The starting design was a helical minibinder of 63 residues that lay against glutathione S-transferase U9 from Arabidopsis thaliana, mainly through its first and third helices. All structures and binding changes described here were computed, and none was measured in the lab.

Target sequence: MDEEVENKVILHGSFASPYSKRIELALRLKSIPYQFVQEDLQNKSQTLLRYNPVHKKIPVLVHNGKPISESLFIIEYIDETWSNGPHILPEDPYRRSKVRFWANYIQLHLYDLVIKVVKSEGEEQKKALTEVKEKLSVIEKEGLKEIFSDTDGEPTVTNETMSLVDIVMCTLLSPYKAHEEVLGLKIIDPEIVPGVYGWINAINETSVVKDLSPPYEQILEILRAFRQMSLSPVLETYQS

Starting binder: MTKREQVFALISRLLEEAPSMTRAERRRVLRRIQELAAEIGSPYLGAFVQLFADETRGVVEAN

Predicted starting complex, target first:
Amino acid sequence: MDEEVENKVILHGSFASPYSKRIELALRLKSIPYQFVQEDLQNKSQTLLRYNPVHKKIPVLVHNGKPISESLFIIEYIDETWSNGPHILPEDPYRRSKVRFWANYIQLHLYDLVIKVVKSEGEEQKKALTEVKEKLSVIEKEGLKEIFSDTDGEPTVTNETMSLVDIVMCTLLSPYKAHEEVLGLKIIDPEIVPGVYGWINAINETSVVKDLSPPYEQILEILRAFRQMSLSPVLETYQS
Amino acid sequence: MTKREQVFALISRLLEEAPSMTRAERRRVLRRIQELAAEIGSPYLGAFVQLFADETRGVVEAN
Repeated sequence: MDEEVENKVILHGSFASPYSKRIELALRLKSIPYQFVQEDLQNKSQTLLRYNPVHKKIPVLVHNGKPISESLFIIEYIDETWSNGPHILPEDPYRRSKVRFWANYIQLHLYDLVIKVVKSEGEEQKKALTEVKEKLSVIEKEGLKEIFSDTDGEPTVTNETMSLVDIVMCTLLSPYKAHEEVLGLKIIDPEIVPGVYGWINAINETSVVKDLSPPYEQILEILRAFRQMSLSPVLETYQS
Repeated sequence: MTKREQVFALISRLLEEAPSMTRAERRRVLRRIQELAAEIGSPYLGAFVQLFADETRGVVEAN
């Protein structure tokens, strides 16, 4: 079972998980063949539990029988192991620090807020949306010039240039049009954050992102299901 | 009832019955949702429901 095939790459994940999608993007950007194992998260495989006993979570990348966990660490592993072709993290330490900074900013400050906008309503949703817009404005004013320094902050994204911060942005806001349609809200306003608007649309136009995106109608279905499950009183008061 | 409507009805059943469901009953409902979603060409919906249930496991799983 261990190391049976040289350069065998297996991704244990879910094709509905943004964290698994980060890894698929990275593997495809580097043209790395891989086997995708869709995990049944209610009956997690003994292989998954053996490979990630600490968190018992997806994604787990298994390379020649050796497991790596945590999506951002997996991407760093991929980038270091397959150093030919596109670099997901810039080789220059200063550029790399800025890509990491803004990827981390999105992960820590935007992910939960965007999720809250999608899964809530009323005053809670309005407050979360205000905070999302504030964080997007920070990215517009301060982030883009550091992320896209070679083009003076103008977002340019291709399969050859996609970096860690593009991947993190993609897995959060690639479906923003579906979010706005289901909610009847504007999340990414091109009149307020034109650079961010251009950025996410440039991401969505890459072939690697198009190839991994569900049909638009399935994105809408997922969002409606997410809201139905999240707005249920049962999930808020499990013991009641 | 369309199969799509059946998927959302099963989601509603899961949410309403979660306090009284055993782990085995919950798994059967989630598996059925996944099967129906695949039959209607919406495998992402099925996978998403499983992912959401896993993330709220401690809240949804009653003992």

The binder's first helix ran along a target helix, with Arg4 forming a salt bridge to Glu221, Phe8 resting on Ala225, Ser12 hydrogen-bonding to Gln228 and Leu15 against Met229. Its third helix covered the target's Phe15, a hydrophobic stretch from Ile222 to Tyr238, and a largely polar loop around Asp40 and Gln42.

The replacements A47I and Q50D were predicted to be tolerated, leaving the starting design as the current lead. The larger Ile47 reached beyond the target's Phe15 to Ala16 and Gln38. Asp50 gained hydrogen bonds to the target's Gln42, but traded one to Asp40 for a meeting of negative charges. Gains and costs may have cancelled.

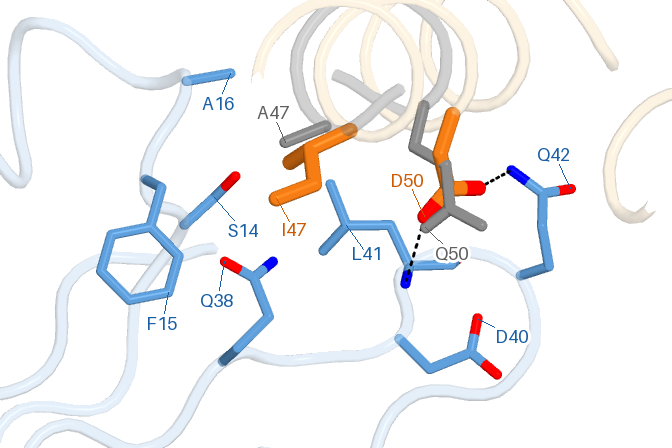
A47I and Q50D near the target's Phe15, Asp40 and Gln42, with old side chains gray, new ones orange and target residues blue. These views use one predicted model apiece and draw its polar contacts as dashes; the text counts only contacts that most of the models share.

A design with S12N, R27N and A53T was predicted to be probably damaging. Ser12 and Arg27 had hydrogen-bonded to the target's Gln228 and the backbone of Gln42, respectively, while Ala53 only grazed Gln42. Asparagine lacks arginine's reach, but the new design could not be placed reliably enough to show which bonds survived.

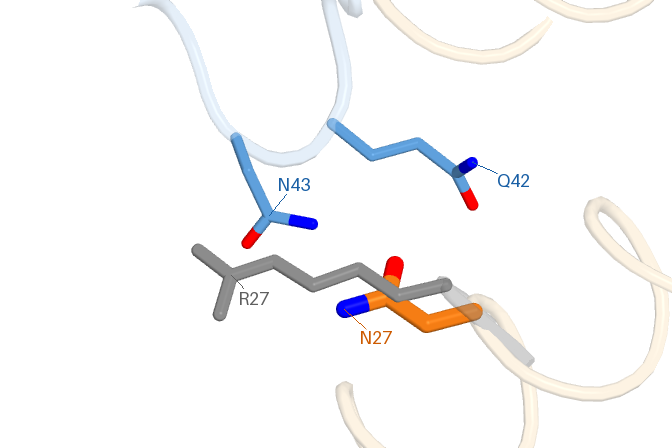
R27N beside the target's Gln42 and Asn43.

Y44H with V59S came out as tolerated in the prediction, and the current lead stayed. Tyr44 had lain against the target's Phe15, Pro214 and Gln218, and Val59 against Tyr238. How the smaller, more polar side chains sat was uncertain.

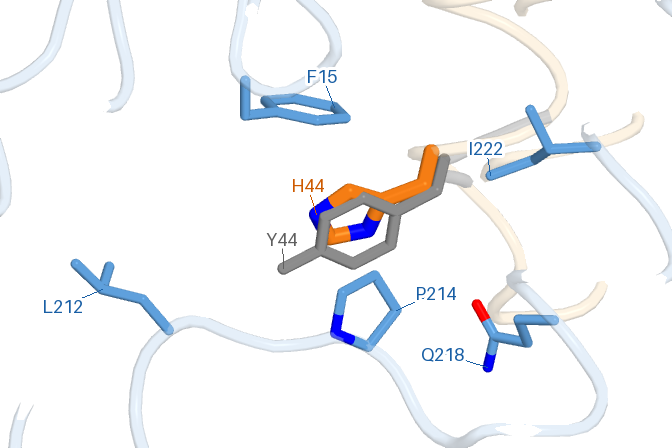
Y44H among the target's Phe15, Pro214 and Gln218.

The pair S42T and D54E was predicted to be neutral and was not kept. Both replacements preserved the local chemistry: Thr42 still hydrogen-bonded to the target's Glu221, and Glu54 still touched Leu41 and formed a salt bridge with Lys44.

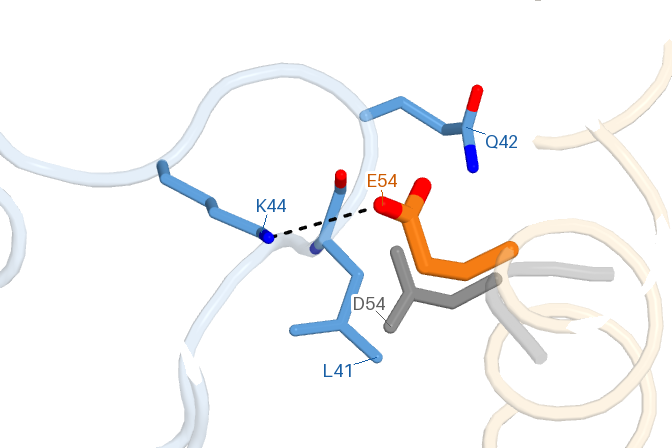
D54E with the target's Leu41, Gln42 and Lys44.

Together, P43K, L51E and E55K were predicted to be strongly advantageous, and this design became the current lead. Lys43 kept proline's contact with the target's Phe15, while Glu51 gave up leucine's packing against Ser17 and Leu41. Lys55 lay against the target's Met229, where glutamate had made no lasting contact, perhaps because lysine's long hydrocarbon stem suits methionine. The binder also shifted, bringing its Phe8 onto the target's Glu221 and Ile222. No single replacement could be credited.

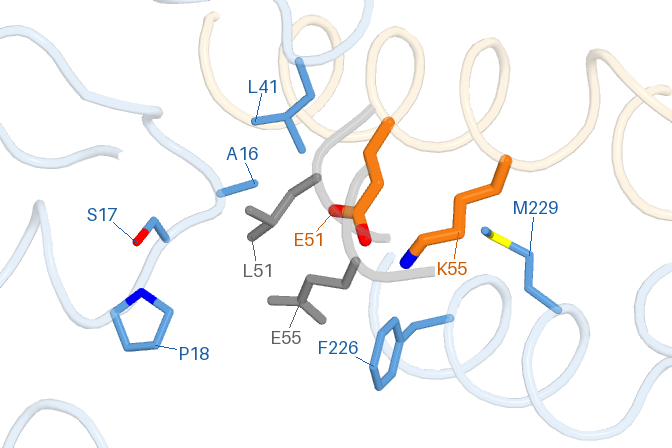
L51E and E55K near the target's Ser17, Leu41 and Met229.

The prediction for F8H with S42T was severely damaging. Phe8 had spanned the target's Glu221, Ile222 and Ala225, whereas Ser42 now only brushed Gln218. No dependable structure emerged, but S42T had been tolerated in an earlier design, so suspicion fell on the polar histidine replacing a well-packed hydrophobic ring.

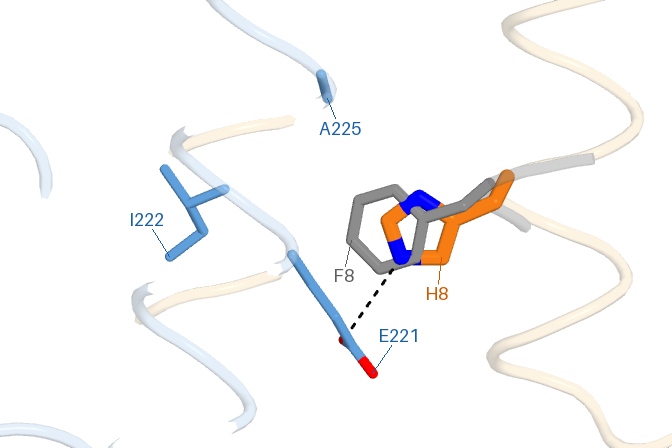
F8H against the target's Glu221, Ile222 and Ala225.

Combining S12N, L15S, K43W and G58M was predicted to be highly damaging. Asn12 lost the hydrogen bond to the target's Gln228, and Ser15 lost leucine's packing against Gln228, Met229 and Leu235. The binder moved, with Trp43 leaving the target's Phe15 for a patch around Pro18, and Met58 meeting Gln239. These new contacts apparently could not make up for a loosened first helix.

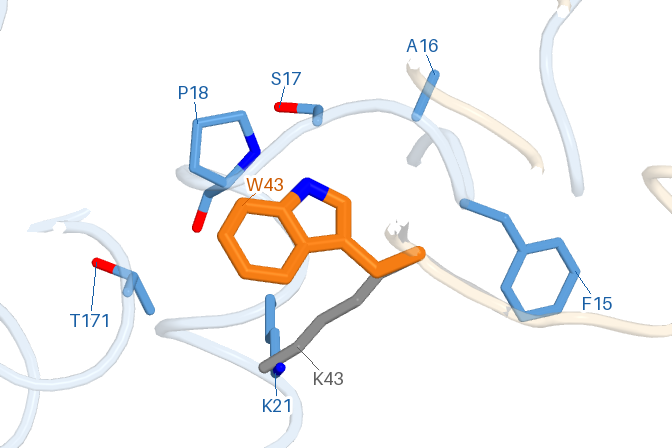
K43W near the target's Phe15, Pro18 and Lys21, with the old binder laid onto the new pose.

T56V and R57P made a design predicted to be very damaging. Val56 scarcely reached the target's Leu235, and Pro57 met Val234 and Tyr238 in place of arginine's hydrogen bond to Gln42. Proline also lacks the backbone NH that holds a helix together, so it may have distorted this turn.

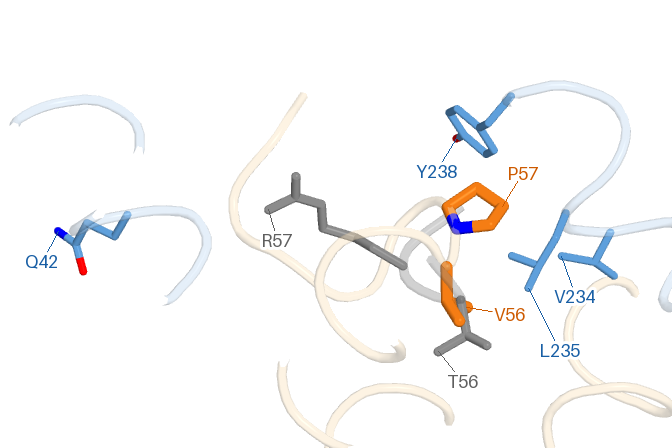
T56V and R57P with the target's Gln42, Leu235 and Tyr238.

Paired with V59A, T56V was predicted to be advantageous, and both entered the current lead. Val56 kept threonine's contact with the target's Leu235, plausibly suiting that oily neighbor by having a methyl in place of a hydroxyl. Ala59 retained the target's Tyr238 but let go of Val234 and Leu235. The result also pointed to R57P as the likelier culprit in the previous design.

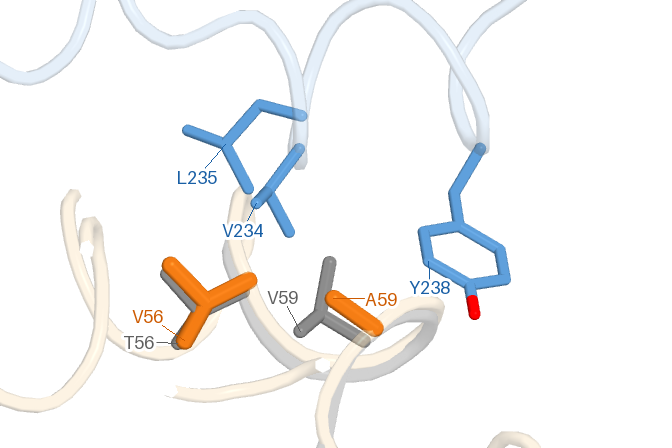
T56V and V59A beside the target's Val234, Leu235 and Tyr238.

The set K43P, Q50D, D54E and V56T was predicted to be heavily damaging. The old residues had touched the target's Phe15, Asp40, Gln42 and Leu235, respectively, and Gln50 had hydrogen-bonded to the backbone of Glu39. Another acid beside that acidic loop may have been repelled, though the new arrangement was too uncertain to tell.

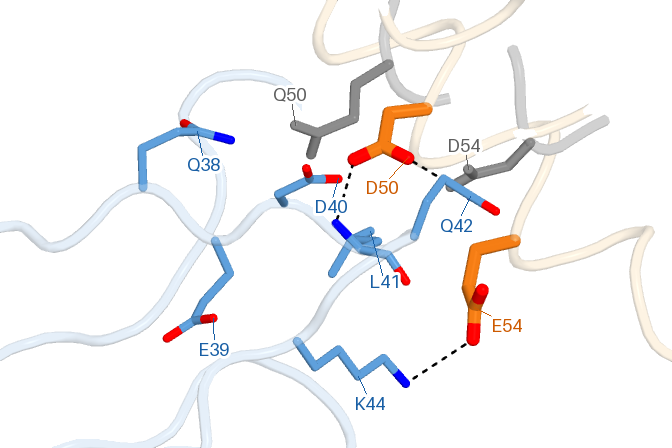
Q50D and D54E by the target's Glu39, Asp40 and Gln42.

With R4F, A47I and G58V, the predicted effect was sharply damaging. Phe4 gave up the salt bridge to the target's Glu221 and took over the patch held by the binder's Phe8, which slid toward Met229. Ile47 exchanged the target's Ala16 for Gln38, Val58 met Gln42, and Ser12 lost its bond to Gln228. The first helix seemed to have slipped out of register.

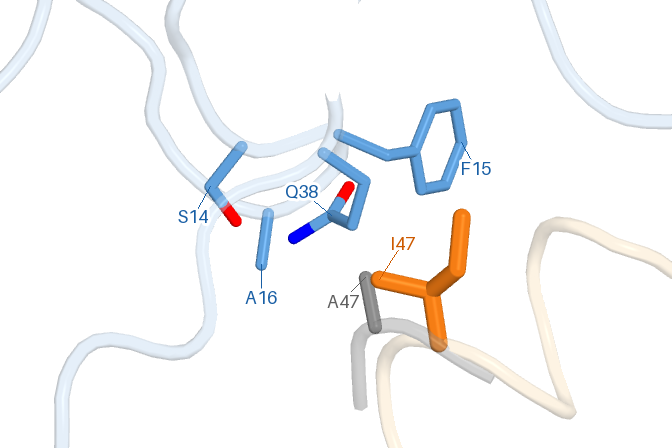
A47I near the target's Phe15, Ala16 and Gln38.

D54E plus G58P was predicted to be tolerated, without displacing the current lead. Glu54 eased away from the target's like-charged Asp40 but also loosened its contact with Gln42. Position 58 only skimmed the target's Tyr238, whether glycine or proline.

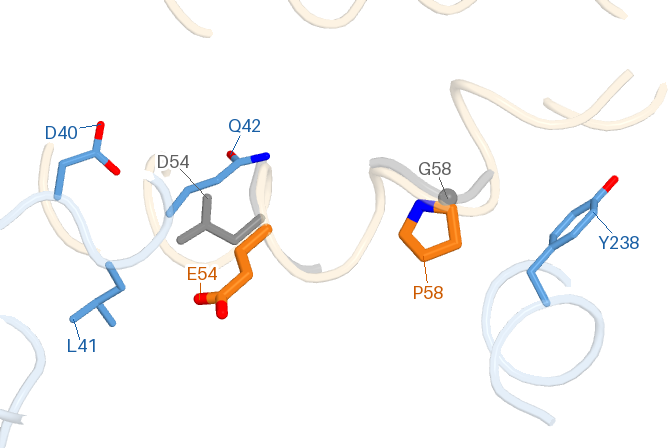
D54E and G58P with the target's Asp40, Gln42 and Tyr238.

A design joining V29T and S42D to D54E and G58P was predicted to be slightly advantageous, and all four were carried forward. Thr29 stayed off the target, Asp42 and Pro58 hardly touched it, and Glu54 sat by the target's Asp40 and Gln42 as aspartate had. Comparison with the previous design suggested a role for V29T or S42D, but the contacts did not explain the gain.

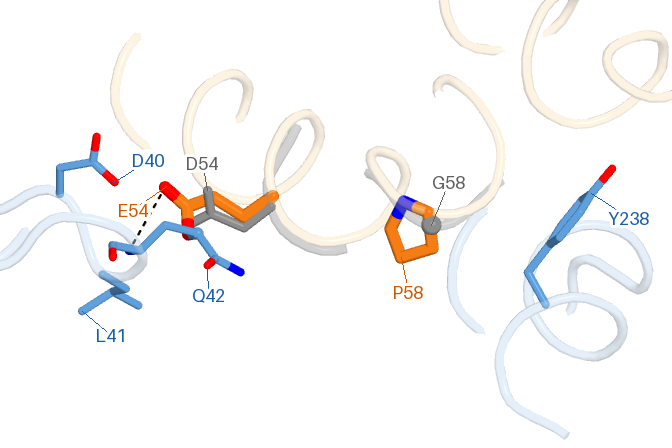
D54E and G58P near the target's Asp40, Leu41, Gln42 and Tyr238.

Q50H, E54D and P58G were neutral in the prediction, so the current lead stood. His50 lost glutamine's contacts with the target's Glu39 and Asp40, while Asp54 stayed against Gln42 and Gly58 remained at the fringe. The hydrogen bond from the binder's Gln50 therefore looked dispensable.

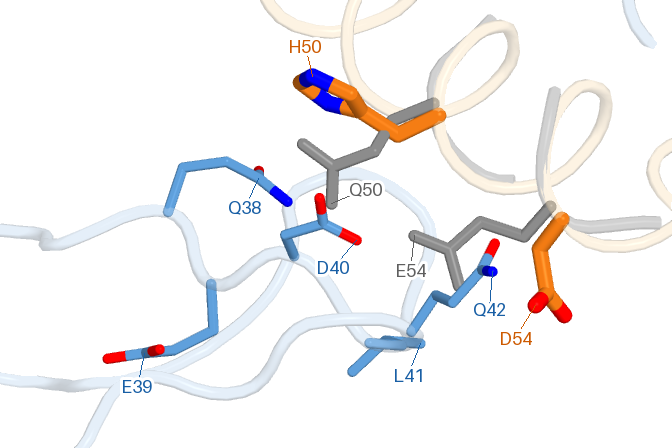
Q50H and E54D beside the target's Glu39, Asp40 and Gln42.

As a group, K43P, Y44H, V56T and A59V were predicted to be tolerated, but were not adopted. Pro43 and His44 still covered the target's Phe15, although tyrosine's hydrogen bond to the Leu212 backbone went. Thr56 kept the target's Leu235, and Val59 added Val234 and Leu235 to its contact with Tyr238.

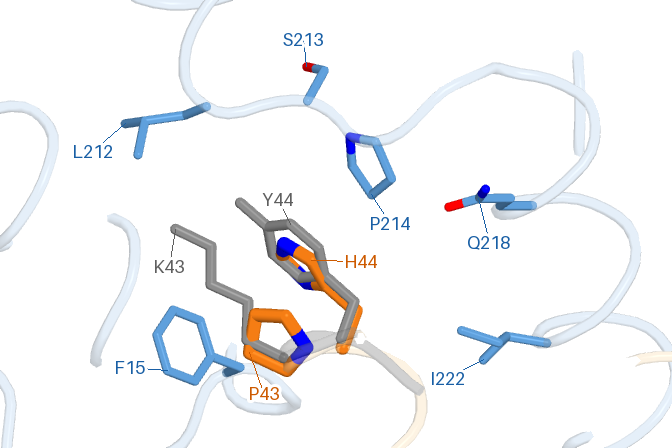
K43P and Y44H near the target's Phe15, Leu212 and Pro214.

On their own, K43P and A59V were predicted to be damaging. Pro43 held the target's Phe15 and removed a positive charge near Arg28, and Val59 again touched more of the target than alanine had. The contacts gave no reason for the loss, and since the pair had been tolerated alongside Y44H and V56T, its effect seemed to depend on its neighbors.

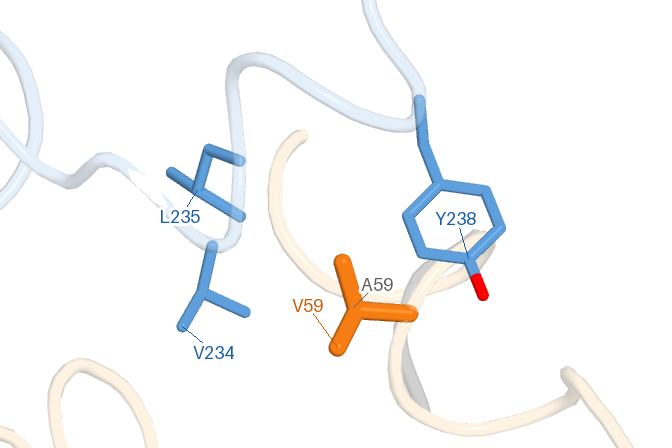
A59V against the target's Val234, Leu235 and Tyr238.

E51L with E54H was predicted to be mildly advantageous, and both were kept. Where Glu51 had merely brushed the target's Ala16, Leu51 settled against Phe226 and Met229, natural partners for a hydrophobic side chain. His54 lay on the target's Leu41 and Gln42 and removed the negative charge beside Asp40. Either could have helped, and the earlier large gain may have come despite L51E.

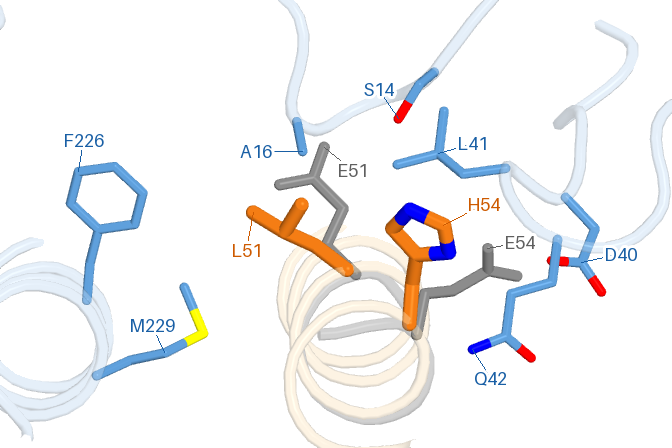
E51L and E54H with the target's Asp40, Leu41, Gln42, Phe226 and Met229.

That design was the best overall, with predicted binding far better than at the start. It carried V29T, S42D, P43K, D54H, E55K, T56V, G58P and V59A.

Final binder: MTKREQVFALISRLLEEAPSMTRAERRRTLRRIQELAAEIGDKYLGAFVQLFAHKVRPAVEAN

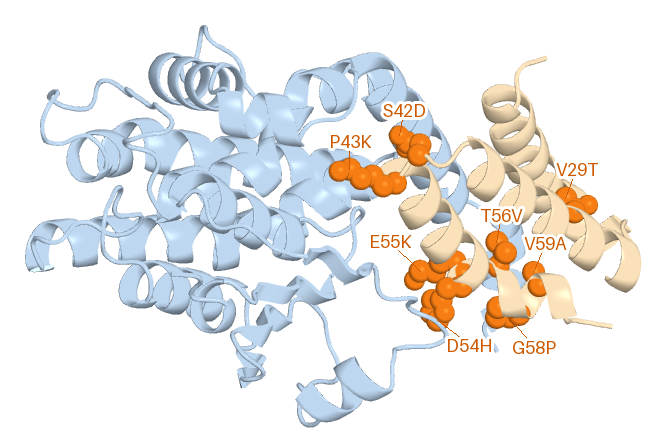
The final complex, with the target pale blue, the binder pale orange and side chains that differ from the start as orange spheres.

The predictions favored a binder that covers the target's hydrophobic stretch with two helices. On the first, that meant arginine at 4 for the target's Glu221, phenylalanine at 8 over Ile222 and Ala225, a small hydrogen-bonding residue at 12 for Gln228, and leucine at 15 against Met229 and Leu235. On the third, the binder's Lys43, Tyr44 and Ala47 surrounded the target's Phe15, while its Phe48, Leu51, Phe52 and Lys55 covered the surface around Phe226 and Met229. Valine at 56 and alanine at 59 suited the target's Leu235 and Tyr238, and histidine at 54 and arginine at 57 engaged its Gln42.

The predictions went against designs with polar residues at binder positions 8 or 15, a large aromatic at 4 or 43, or proline at 57, and suggested caution with acids near the target's Asp40, although each of these was tried only alongside other replacements. Extra contacts alone were a poor guide, especially when they came at the expense of the first helix's hold.